# Mutations in a minibinder against an Agrilactobacillus DUF5082 domain-containing protein

Target, DUF5082 domain-containing protein: MNKIQQKAVRYAQMINGLVQNLEDNQSDLNGDFEKLKKAVETDTVADIPSDDYWAIQEHFQRGTDSYKDQLNKLKKTPAPARVAGTQFNLVSAYQDFVDGCQAMVDSMQDNRTISKSAFAAAEKAQDEASEKISKYIQKLTQLM

Starting minibinder: MTKAEQLKYEITMLEIIKSIFVHLGRSMGAIPPTEEVKEHFERLTNETAERIKKLEEELAKEL

The predicted pose of the binder on its target:
Amino acid sequence: MNKIQQKAVRYAQMINGLVQNLEDNQSDLNGDFEKLKKAVETDTVADIPSDDYWAIQEHFQRGTDSYKDQLNKLKKTPAPARVAGTQFNLVSAYQDFVDGCQAMVDSMQDNRTISKSAFAAAEKAQDEASEKISKYIQKLTQLM
Amino acid sequence: MTKAEQLKYEITMLEIIKSIFVHLGRSMGAIPPTEEVKEHFERLTNETAERIKKLEEELAKEL
Repeated sequence: MNKIQQKAVRYAQMINGLVQNLEDNQSDLNGDFEKLKKAVETDTVADIPSDDYWAIQEHFQRGTDSYKDQLNKLKKTPAPARVAGTQFNLVSAYQDFVDGCQAMVDSMQDNRTISKSAFAAAEKAQDEASEKISKYIQKLTQLM
Repeated sequence: MTKAEQLKYEITMLEIIKSIFVHLGRSMGAIPPTEEVKEHFERLTNETAERIKKLEEELAKEL
């Protein structure tokens, strides 16, 4: 393969790894997220055992750190010229997603309370960024 | 570059794009591929299959 083709393959492989990372982390975190969300919505966060609360927080932080690592790979992988604009938009959306994930971790207070407004804002930020990420990755598949 | 090298590249990219679609659908859940995206992928798949067949015919002539 020539250098242009090699660049395109490496970029596509990076995007493939990115979507696998999204799938794997979402699957891994889903149970703890649903447990925490239900507790926030029903005002029962105080009923979560202390060890479980810290385990959930640490689990969310590991997932956020994994997304941060993937964002760095996304930023560092050279994109083919025809997808450069979409790559820029994807980086911006993925950064917003990572920021939303970190904000959700940060909504979990050291006194084992959760800011309901911060949790809701973090979830909204993640959801909005996820929609953009999906849109831009679909556009990448058309342009590649 | 040879026809075989170009076709290997296209098969490689098609397989990666297939994998991207599968994992994206499982991870994001709420945003199915648009009809335009589905049509593009189907067209790419069909064109790649046709080029494989043409390459096979050309190789048979050389034997």

All structures and binding effects described here were computed, and none was measured.

## The first helix and the connecting loop

The first mutant, p.Gln6Leu/p.His23Met, altered two polar residues in the binder's first helix. Gln6 had hydrogen-bonded to target Gln5, while His23 had packed against target Val19 and Gln20 and hydrogen-bonded to Gln20 and Glu23. Next to the starting design, the first parent, the mutant was predicted to bind far worse. It could not be placed reliably on the target. Neither new side chain can replace those hydrogen bonds, a plausible cause, although the two mutations were not separated.

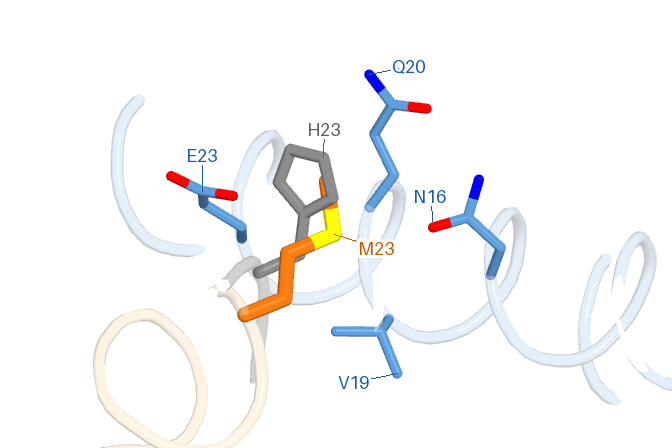
p.His23Met near target Val19, Gln20 and Glu23, with the old side chain in gray, the new one in orange and target residues in blue. The close-ups each come from a single predicted structure, whose polar contacts are dashed; a bond that most other predictions lack is treated as absent in the text.

p.Ser19Gln lengthened a binder side chain that hydrogen-bonded to target Asn16. The modelled grip neither tightened nor loosened. Glutamine kept the bond, suggesting that either polar residue could serve. The parent was retained, as after every tie.

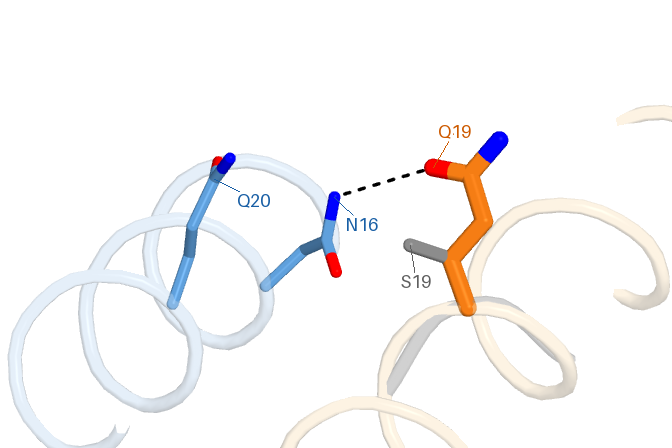
p.Ser19Gln beside target Asn16 and Gln20.

p.Pro33Leu replaced a proline in the binder's loop that only grazed target Gln138. It was predicted to be binding-neutral. Leucine made equally marginal contact, and a new contact between binder Leu24 and Gln138 brought no evident benefit.

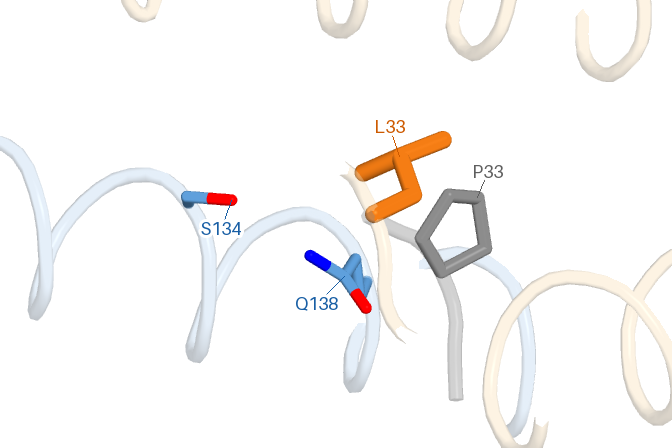
p.Pro33Leu near target Ser134 and Gln138.

p.Pro33Ile put a β-branched residue at the same lightly engaged position. The mutant was predicted to bind as well as the parent. Isoleucine did pack against target Gln138, while binder Met28 lost target Ser134. Position 33 appeared to contribute little with any of these residues.

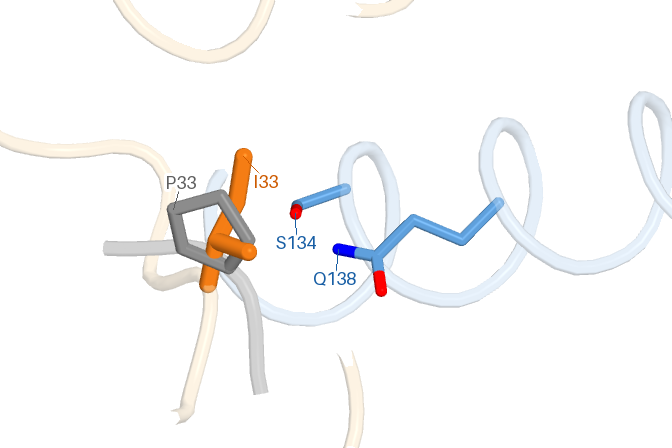
p.Pro33Ile near target Ser134 and Gln138, with the old binder overlaid on the new pose.

## The middle of the interface

p.Ile20Leu changed a binder residue that packed against target Ile15, Asn16 and Val19 and had a backbone hydrogen bond with Asn16. The computed grip loosened sharply, and the mutant was dropped. No dependable bound arrangement emerged. Because the two residues are isomers, shape probably mattered: this site may need isoleucine's branch close to the backbone.

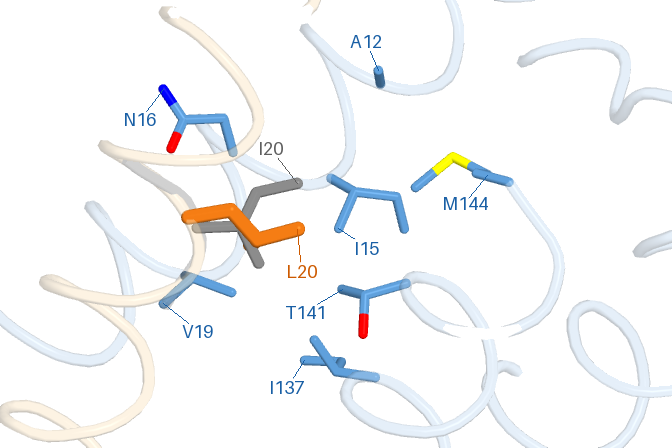
p.Ile20Leu among target Ala12, Ile15, Asn16, Val19, Ile137, Thr141 and Met144.

p.Ser27Phe enlarged a small binder residue that lay against target Leu22 and Glu23, with a backbone hydrogen bond to Gln26. It was a large predicted gain for binding, and the mutant became the parent. Phenylalanine kept those contacts and added packing against target Gln26, Phe97 and Ser130, while binder Met28 gained target Glu131. The larger side chain probably covered surface between the target's helices that serine could not reach.

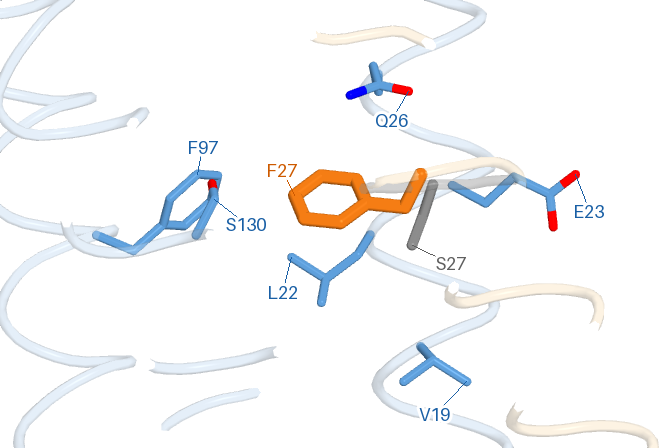
p.Ser27Phe among target Val19, Leu22, Glu23, Gln26, Phe97 and Ser130.

p.Phe41Gln removed a ring in the binder's second helix that rested on target Gln138. Against the new parent, the mutant was predicted to bind far worse and was discarded. Glutamine scarcely reached Gln138. Binder Phe27 also lost target Phe97 and its backbone bond to Gln26, and binder Met28 lost target Ser130, although binder Ala30 gained Gln26. These distant changes suggested that the ring had helped to brace the binder's first helix.

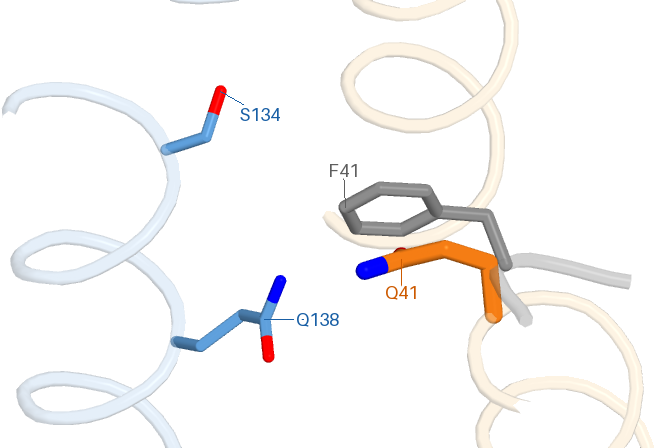
p.Phe41Gln near target Ser134 and Gln138.

p.Phe27Lys put a flexible, charged residue where the binder's ring had touched target Leu22, Glu23, Gln26, Phe97 and Ser130. The predicted grip was essentially unchanged, and Phe27 stayed. Lysine packed against Gln26 and hydrogen-bonded to target Asn30. Binder Met28, Ala30 and Ile31 gained contacts, while Ile20, His23 and Leu24 lost some. A long polar side chain could apparently make up for the ring through different interactions.

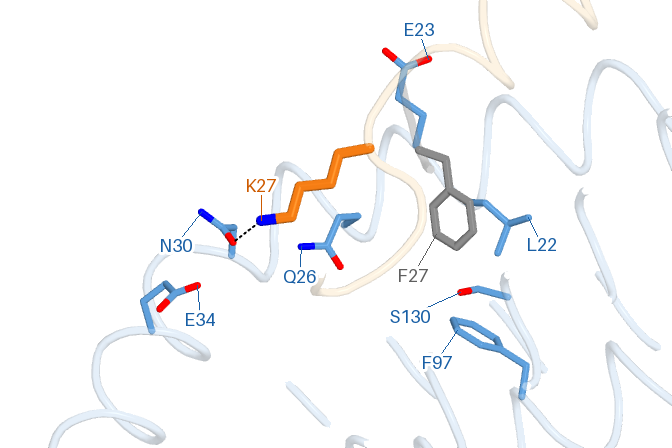
p.Phe27Lys with target Leu22, Glu23, Gln26, Asn30, Glu34, Phe97 and Ser130.

## The end of the first helix and neighboring sites

p.Ala30Leu/p.Pro32Phe enlarged two binder residues around the start of the loop. Ala30 had only brushed target Gln26, and Pro32 had no stable target contact. The pair was a predicted gain for binding and was carried forward in the parent. Leu30 packed against target Gln26, Ser27 and Asn30, and Phe32 against target Asp127 and Glu131, although binder Phe27 lost its backbone bond to Gln26. Nonpolar groups can lie along the carbon portions of polar side chains, so wider coverage probably helped. Neither mutation was tested alone.

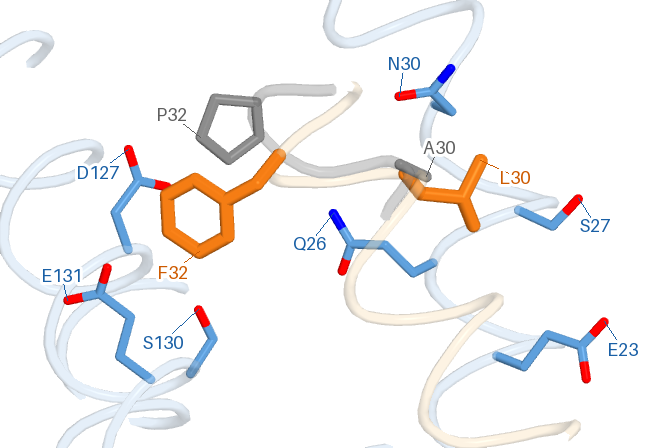
p.Ala30Leu/p.Pro32Phe with target Glu23, Gln26, Ser27, Asn30, Asp127, Ser130 and Glu131.

p.Phe21His/p.Leu30Tyr introduced polar rings where binder Phe21 had touched target Thr141 and Leu30 had covered target Gln26, Ser27 and Asn30. The mutant and its parent were predicted to bind equally well. Both new residues kept the packing, with added hydrogen bonds from His21 to Thr141 and from Tyr30 to Ser27. Such bonds may merely replace bonds to water, which would explain the lack of benefit.

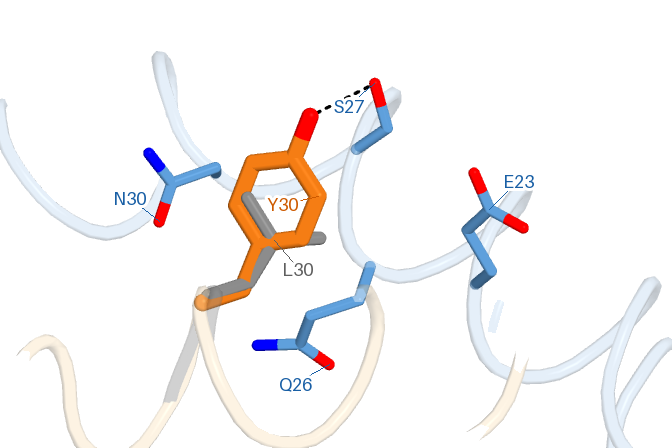
p.Leu30Tyr beside target Glu23, Gln26, Ser27 and Asn30.

p.Leu24Phe/p.Ile31Val enlarged one binder residue and trimmed another. Leu24 had contacted target Val19, Ser134 and Ile137, and Ile31 had contacted target Gln26 and Asp127. The modelled grip was no tighter and no looser. Phe24 additionally reached target Leu22 and Ile133, and Val31 kept the old partners. However, binder Phe27 lost target Ser130 and binder Met28 lost target Glu131, possibly offsetting the extra packing.

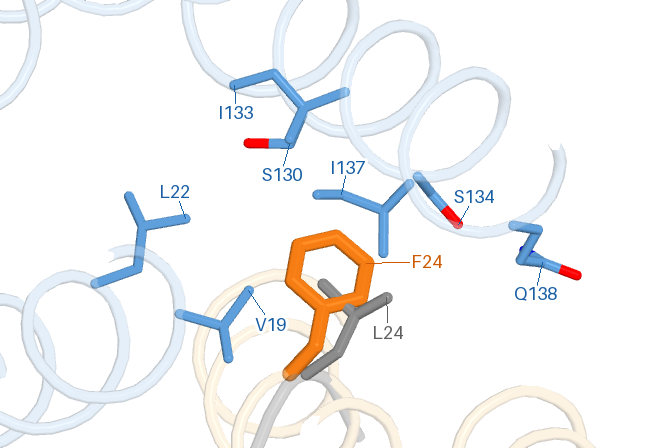
p.Leu24Phe among target Val19, Leu22, Ser130, Ile133, Ser134, Ile137 and Gln138.

p.Met1Gln/p.Leu30Tyr changed the binder's first residue, which had leaned on target Gln5, and again replaced the leucine over target Gln26, Ser27 and Asn30. The combination was binding-neutral in the prediction. Gln1 made only glancing contact with target Met1, Asn2 and Gln5, and Tyr30 again hydrogen-bonded to Ser27. That bond had now twice appeared without a net gain, although always alongside another mutation.

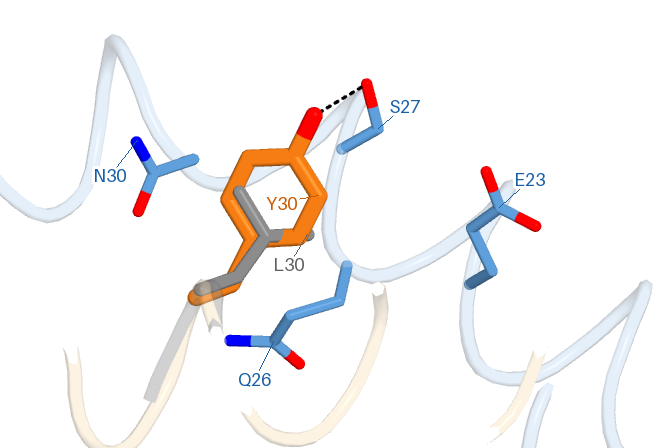
p.Leu30Tyr with target Glu23, Gln26, Ser27 and Asn30.

p.Met28His replaced a binder methionine that spanned target Ser130, Glu131 and Ser134. The mutant was expected to bind about as well as the parent. Histidine kept Glu131 and Ser134 but not Ser130. This polar patch apparently had no strict need for a nonpolar partner.

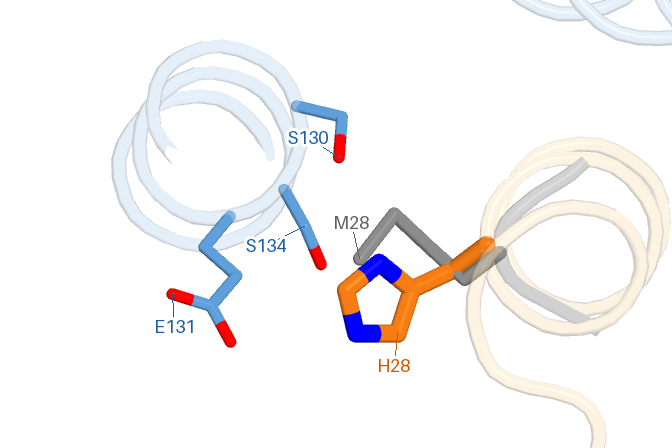
p.Met28His against target Ser130, Glu131 and Ser134.

p.Phe21Met/p.Leu30His revisited the binder residues facing target Thr141 and target Gln26, Ser27 and Asn30, respectively. The computed grip held level. Met21 touched target Gln138 as well as Thr141, whereas His30 kept only Gln26. Binder Phe27 regained its backbone bond to Gln26, while binder Ile20 and Ile31 lost target Val19 and Gln26, respectively. The full set of Leu30 contacts thus seemed dispensable in this combination.

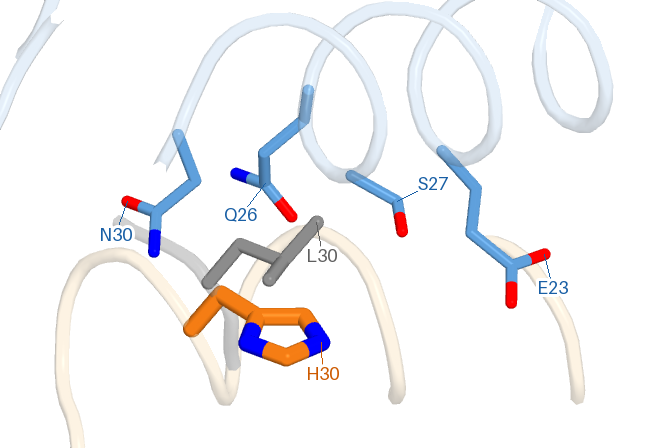
p.Leu30His near target Glu23, Gln26, Ser27 and Asn30.

## Sites along both helices

p.Ile16Phe/p.Ile31Phe placed rings where binder Ile16 had touched target Ala12 and Gln13, and Ile31 had touched target Gln26 and Asp127. The pair was predicted to be neutral for binding. Phe16 added target Asn16, Phe31 exchanged Asp127 for target Phe97 and Ser130, and binder Ile20 lost target Val19. The added bulk seemed to redistribute the packing without improving it.

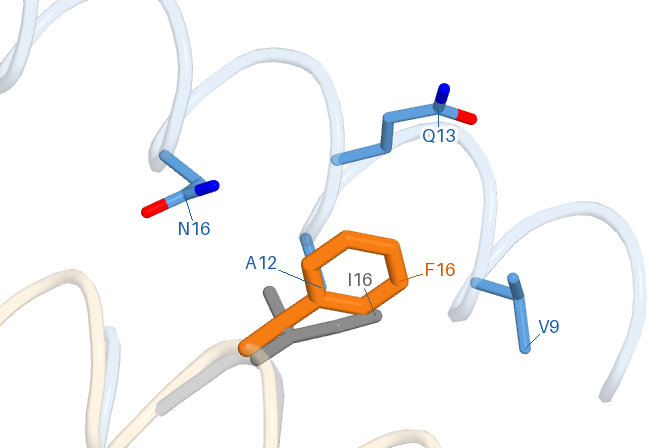
p.Ile16Phe beside target Val9, Ala12, Gln13 and Asn16.

p.Phe41His put a smaller, polar ring in place of the binder phenylalanine on target Gln138. Predicted binding matched that of the parent. Histidine made only faint contact with target Ser134 and Gln138, and binder Ile20 lost target Val19. Glutamine had also made little contact here yet fared far worse, so direct contacts did not explain the difference. A ring may support the binder's own fold, though the two mutants had different parents.

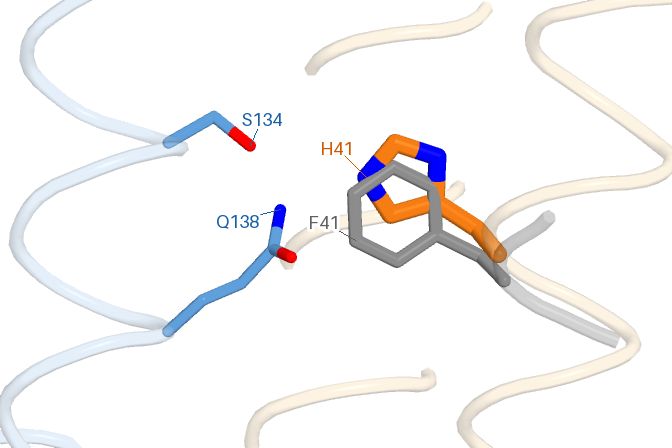
p.Phe41His near target Ser134 and Gln138.

p.Tyr9Arg/p.Leu30Val altered both ends of the binder's first helix. Tyr9 had packed against target Met1, Gln5 and Val9, and Leu30 against target Gln26, Ser27 and Asn30. The modelled grip loosened greatly, and the parent was kept. The binder adopted a different pose, with Arg9 hardly touching Met1 and Gln5, and Val30 lying against target Glu23. Loss of the tyrosine's packing, valine's poor fit to helices, or both could have been responsible.

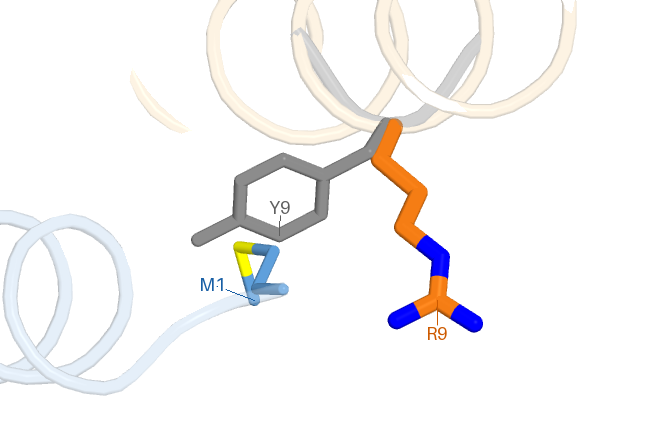
p.Tyr9Arg near target Met1, with the old binder overlaid on the new pose.

## The final design and the target's preferences

The best design was p.Ser27Phe/p.Ala30Leu/p.Pro32Phe. It had a confidently modelled interface and was predicted to bind far better than the starting design.

Final minibinder: MTKAEQLKYEITMLEIIKSIFVHLGRFMGLIFPTEEVKEHFERLTNETAERIKKLEEELAKEL

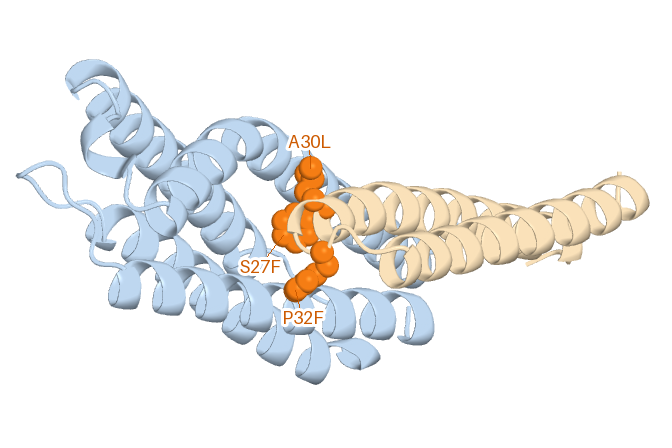
The final complex, with the target in pale blue, the binder in pale orange and side chains that differ from the start as orange spheres.

The predictions favored a binder helix with a nonpolar face laid along the target's helices. Binder Tyr9 and Met13 covered the region around target Val9, Ile20 fitted against target Ile15, Asn16 and Val19, and Leu24 bridged target Val19 and Ile137. Alongside ran polar contacts from binder Gln6 to target Gln5, Ser19 to Asn16, and His23 to Gln20 and Glu23, with a salt bridge from binder Arg26 to target Glu23.

Predicted gains came from enlarging small or unengaged binder residues. Position 27 favored a long side chain, either phenylalanine reaching target Leu22 and Phe97 or lysine reaching target Asn30. Leu30 and Phe32 together extended coverage toward target Ser27, Asn30, Asp127 and Glu131. Position 41 favored a ring, either phenylalanine or histidine. Binder positions 1, 16, 19, 21, 24, 28, 31 and 33 tolerated the replacements tried, but extra bulk or hydrogen bonds there brought no net benefit.

The predictions argued against leucine at binder position 20, glutamine at 41, and the pairs p.Gln6Leu/p.His23Met and p.Tyr9Arg/p.Leu30Val. Overall, they favored preserving the central fit and its polar contacts while extending the interface around the end of the first helix.